The target is a DegV family protein from Saccharomonospora.

Target sequence: ARAAAAGAAPERVVEAAERRASSAEELIYVDTLEYLRRGGRIGAASALLGGALSIRPVLTVREGEVAPMARIPGTKRALNRLADLAADHAGDRPVDVAVACVTRSDREMTLIRRLRERIPRLNDIMLVEASTVIIAHVGPGALGVTVAPTL

Starting binder sequence: MTREELEEVFRRLERRFARTSPSTLRIALESVVLIVGMKGDPESAERAYELRREYSERFAAEFERRAEAAQ

All structures and binding outcomes described here are computed, not measured.

## Mutant 1

What does R12I/E30D do to the starting binder?

Prediction: The modelled interaction gets weaker. In the binder's first helix, I12 lies against target V14, as R12 did. In the second helix, shortening E30 to aspartate ends a marginal contact with target R20. Neither substitution can be blamed separately. The starting binder remains the template, the best design so far, from which each mutant is made.

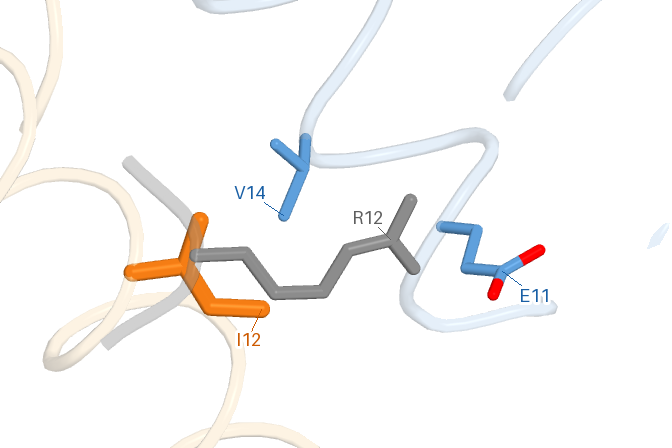
R12I beside target E11 and V14, with the old side chain gray, the new one orange and target residues blue. Dashes in these pictures mark polar contacts in a single prediction; the discussion ignores those that don't recur across predictions.

## Mutant 2

How does the binder respond to L13V/S23R?

Prediction: It underperforms badly in silico. In the template, binder L13 rests on target A17, and binder S23 hydrogen-bonds to target E26. The mutant cannot be placed reliably. Valine may be too short or arginine too bulky, despite the nearby negative charge. Neither is kept.

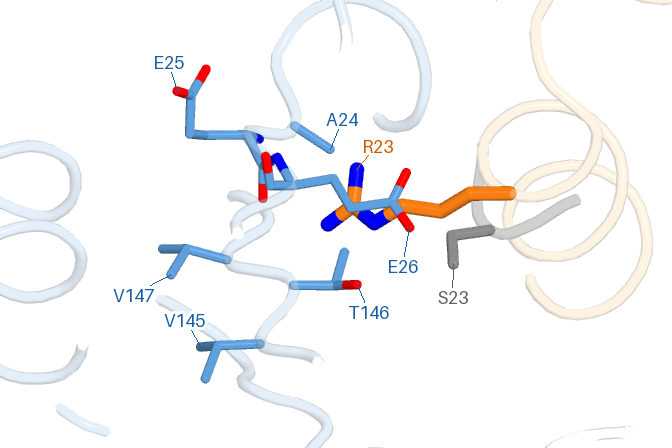
S23R laid onto the template's pose, near target A24, E26 and T146.

## Mutant 3

What follows from K39L in the binder's second helix?

Prediction: This mutant is predicted to bind more tightly and becomes the template. K39 lay against target A3 and A4, whereas L39 has no lasting partner. Elsewhere, binder V9 gains contact with target V13, and binder I35 with target A17. The benefit may therefore be indirect, through better seating of these nonpolar side chains.

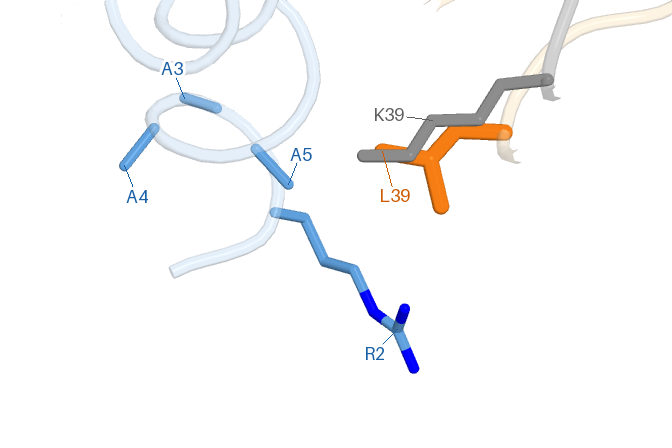
K39L with target R2, A3, A4 and A5.

## Mutant 4

Does the extra methyl group of S31T matter?

Prediction: The modelled interaction is about as strong as before, so S31 stays. Threonine preserves serine's contact with target A17 and hydrogen bond to target R20, and adds packing against target R20 and L151. Binder I35, however, loses target A16 and A17, so gains and losses may cancel.

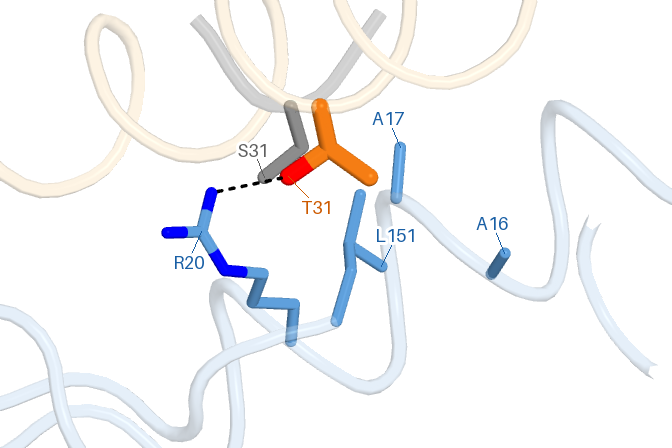
S31T among target A16, A17, R20 and L151.

## Mutant 5

What happens when I35W puts a large ring on the second helix?

Prediction: The substitution is computed to be highly unfavorable and is dropped. Binder I35 sits in a nonpolar patch formed by target V13, A16, A17 and L151. With tryptophan, no dependable binding arrangement emerges, plausibly because the ring is too large for that space.

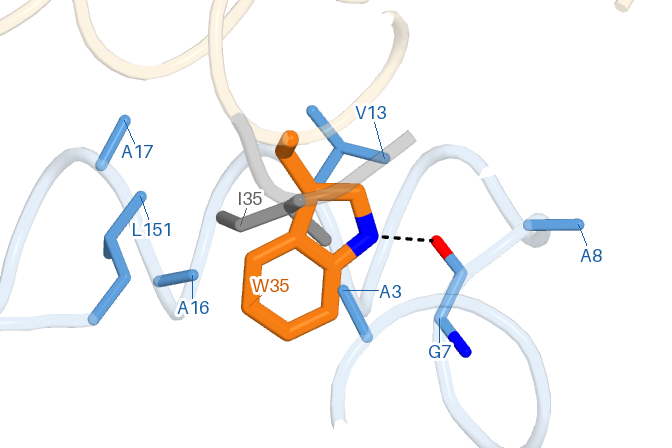
I35W with target V13, A16, A17 and L151.

## Mutant 6

How does E5F, early in the first helix, fare?

Prediction: The mutant is predicted to bind far more weakly and is set aside. Binder E5 leans on target P10, while the mutant's placement is uncertain. Aromatic rings often pair well with proline, but this rigid one may not fit here.

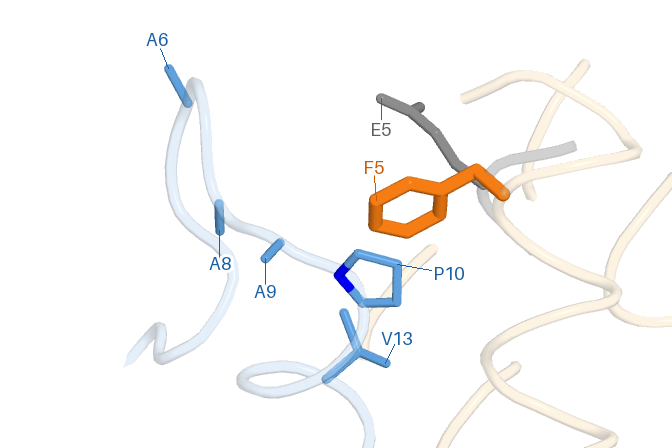
E5F near target A8, A9, P10 and V13.

## Mutant 7

What is the effect of L13R/F17Y on the first helix?

Prediction: The pair is far inferior by the score, and the template stands. Binder L13 contacts target A17, and binder F17 covers target E18 and A21. The mutant has no trustworthy pose. Burying a charge or a hydroxyl on this largely nonpolar face could be costly, though their effects cannot be separated.

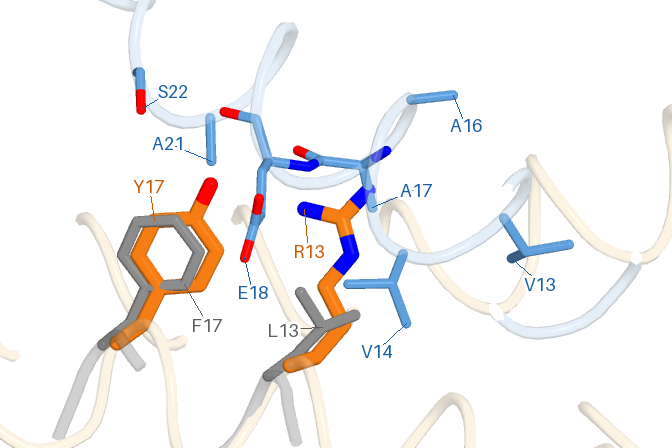
L13R/F17Y laid onto the template's pose, near target V14, A17, E18 and A21.

## Mutant 8

What does A67L do in the binder's third helix?

Prediction: It performs about the same in silico and is not adopted. A67 has no persistent contact with the target, while the longer leucine reaches target R41 and H137. Touching these polar side chains with a nonpolar one apparently offers little.

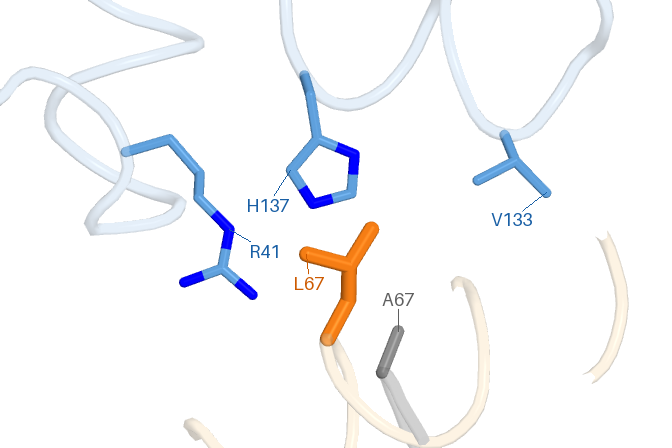
A67L with target R41, V133 and H137.

## Mutant 9

What comes of F17I, which trades a ring for a branched side chain?

Prediction: Binding is expected to be weaker, so F17 is retained. Its ring lay across target E18 and A21, and isoleucine holds neither. Binder T24 and I27 also lose target A21, suggesting that the ring supports neighboring packing. A new salt bridge from binder R16 to target E18 does not appear to compensate.

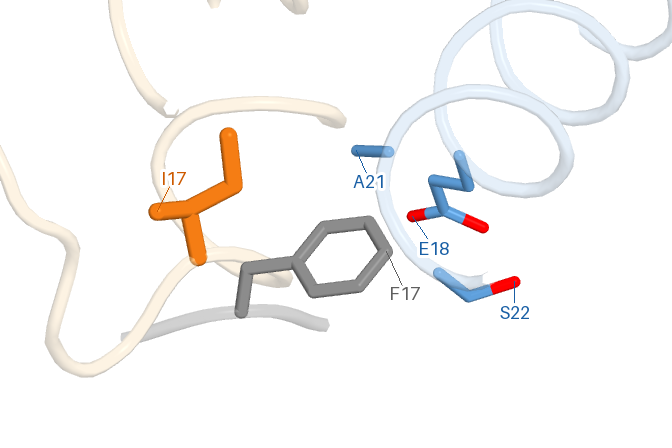
F17I beside target E18, A21 and S22.

## Mutant 10

How does M38R, late in the second helix, affect the design?

Prediction: The modelled interaction gets stronger, and R38 joins L39 in the template. Methionine rested against target L151. Arginine keeps that contact and adds a hydrogen bond to the same residue's backbone. Its long stem and polar tip probably suit this end of the target chain.

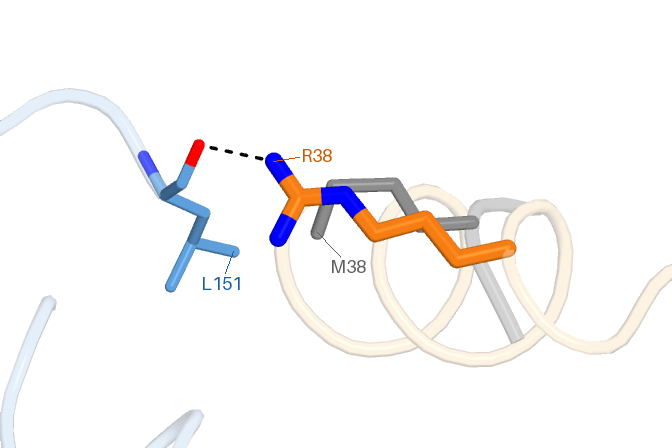
M38R next to target L151.

## Mutant 11

Does trimming the second helix's isoleucine with I27V make a difference?

Prediction: The mutant is roughly level with the template by the score, and I27 stays. Valine still touches target R20, A21 and A148, and exchanges target T146 for A24. In this setting, either branched side chain seems to fill the site adequately.

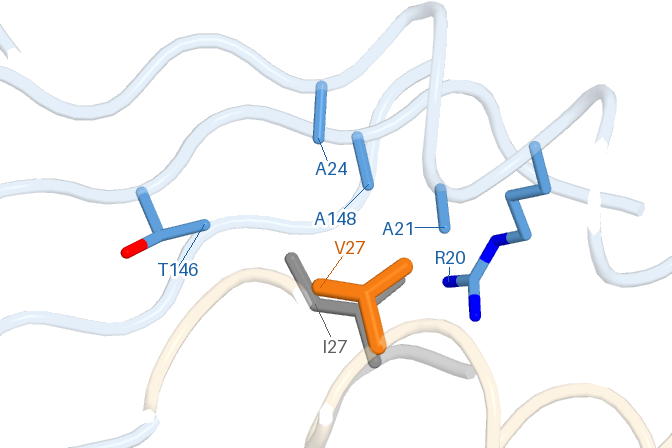
I27V among target R20, A21, A24, T146 and A148.

## Mutant 12

What results from combining the substitutions E5L/T20H?

Prediction: The pair outperforms the template in silico, and both are carried forward. Binder L5 contacts target P10 as glutamate did, but offers a nonpolar surface. In the loop after the first helix, T20 only grazed target G64, whereas H20 lies against target E18 and hydrogen-bonds to it. The binder also shifts, bringing its E8 and R12 onto target P10, while its L13 leaves target A17. This mutant alone cannot apportion the credit.

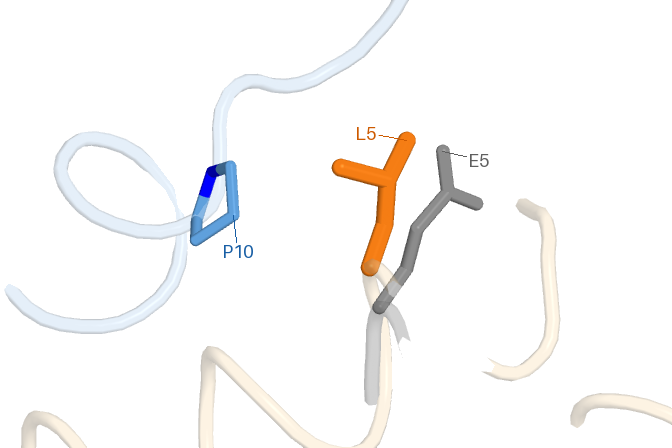
E5L at target P10, with the previous binder laid onto the new pose.

## Mutant 13

How does the new template respond to S31M?

Prediction: It is predicted to bind much more weakly, so serine remains. Binder S31 fits against target A17 and R20 and hydrogen-bonds to the latter. Methionine yields no reliable pose. Since threonine was tolerated earlier, the site probably calls for small size, a hydroxyl, or both.

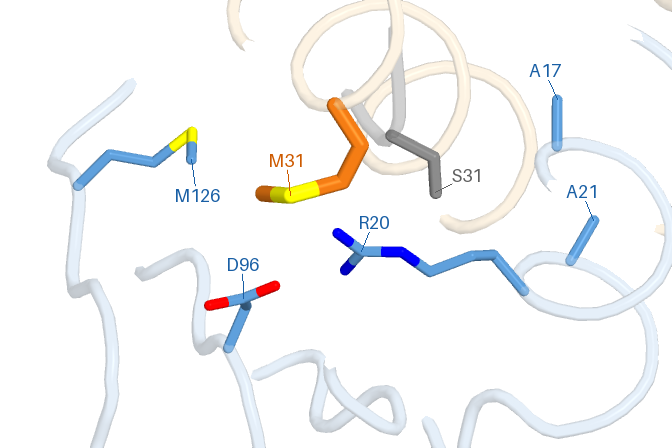
S31M with target A17, R20, A21, D96 and M126.

## Mutant 14

What happens when R38L removes a positive charge?

Prediction: The change is computed to be strongly unfavorable and is rejected. In the template's current pose, binder R38 forms salt bridges with target D96 and D124. Leucine cannot make these, and the mutant's position is unresolved. Together with M38R, this suggests a preference for a long, positively charged side chain.

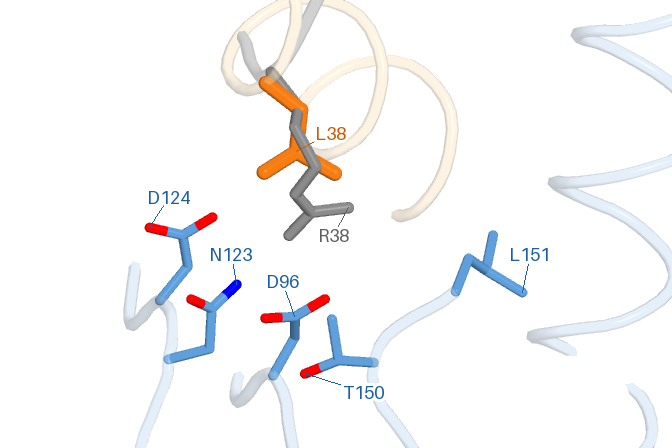
R38L laid onto the template's pose, near target D96, D124 and L151.

## Mutant 15

What does the smaller side chain of I35V do?

Prediction: The modelled interaction gets much weaker, and I35 is kept. Valine holds target V13 and A16 but loses target A17, and binder H20 parts from target E18. With tryptophan also unfavorable, this patch appears to demand a closely matched side-chain size.

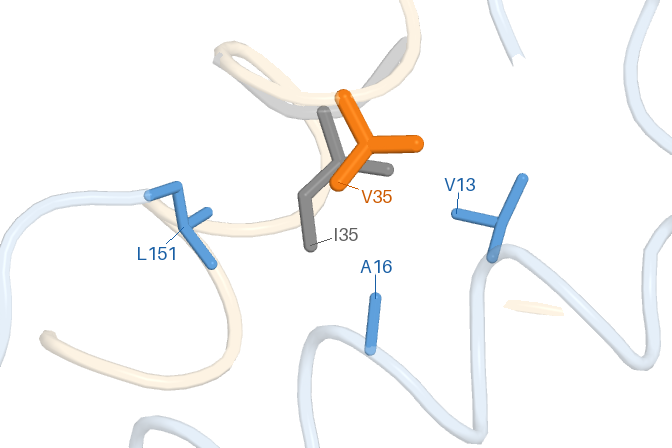
I35V near target V13, A16 and L151, with the template laid onto the new pose.

## Mutant 16

How does H20S in the binder's loop compare?

Prediction: It is computed to be about neutral, leaving H20 in place. Serine gives up the hydrogen bond and packing with target E18 and only brushes target G64. The binder shifts, and its R16 gains a hydrogen bond to target S22. Histidine thus seems dispensable, which hints that E5L mattered more in the earlier pair.

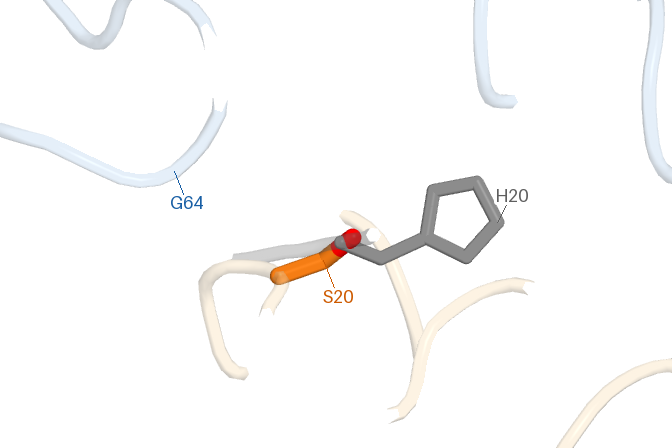
H20S near target G64, with the template laid onto the new pose.

## Mutant 17

What is the outcome of A60R in the third helix?

Prediction: The mutant underperforms by a wide margin in silico and is discarded. Binder A60 sits against target V133, but arginine finds no stable partner. The pose changes, and binder R16 loses its salt bridge with target E11. A long, charged side chain may prevent the close approach that alanine allows.

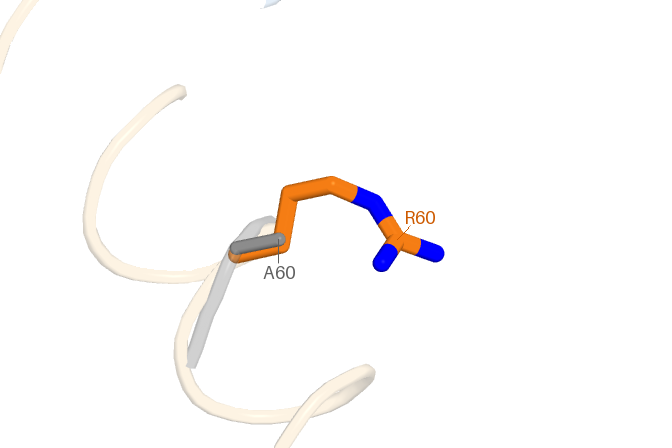
A60R with the template laid onto the new pose and no target residue near enough to draw.

## Mutant 18

How does I27V/R58E fare on this template?

Prediction: It is far inferior by the score and is not retained. Binder V27 keeps target A21 and gains R20 but loses A24 and T146. The binder moves, and its first helix loses contacts with target P10 and V13. Neither R58 nor E58 steadily touches the target, so contacts do not reveal the role of the charge reversal. I27V was neutral alone, but on an earlier template, so the blame remains unassigned.

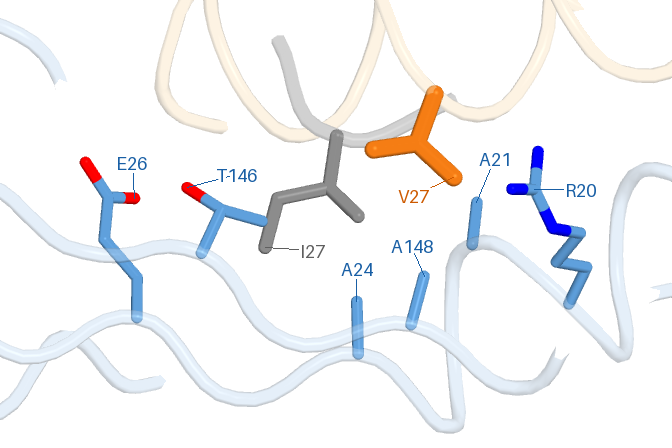
I27V with target R20, A21, A24 and T146.

## The resulting binder

The best design carries E5L/T20H/M38R/K39L. It is predicted to bind far more tightly than the starting binder, with a confidently modelled interface.

Final sequence: MTRELLEEVFRRLERRFARHSPSTLRIALESVVLIVGRLGDPESAERAYELRREYSERFAAEFERRAEAAQ

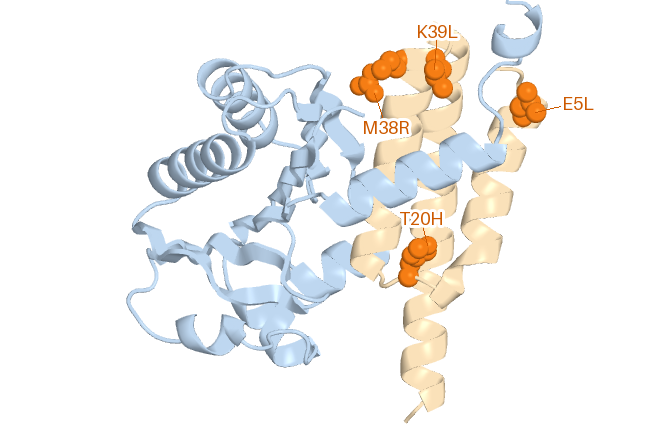
The whole final complex, with the target pale blue, the binder pale orange and the side chains of E5L/T20H/M38R/K39L as orange spheres.

## What does this target want from a binder?

The predictions favor closely fitted nonpolar side chains along the target helix running through P10, V13, V14, A17 and A21. Binder L5, V9, L13, I27 and I35 cover this surface. Position 35 does better with isoleucine than with valine or tryptophan, and position 5 accepts leucine but not phenylalanine. Position 31 suits a small hydroxyl-bearing residue facing target R20. Leucine is preferred to lysine at 39, perhaps indirectly, and phenylalanine was preferred to isoleucine at 17 before the pose shifted.

Around this core, the models favor complementary charges, most clearly binder R38 beside target D96 and D124. Binder R12 and R16 pair with target E11, and R16 also with target E18, while binder position 20 takes histidine or serine. On the third helix, small A60 lies against target V133, and binder R53 and E64 form salt bridges with target E129 and R41, respectively, although no mutant tests those pairs.

The predictions argue against bulk at binder positions 31, 35 and 60, against shrinking I35, and against removing the charge at 38. Replacing L13 or S23 also looks risky, though that evidence comes only from paired substitutions.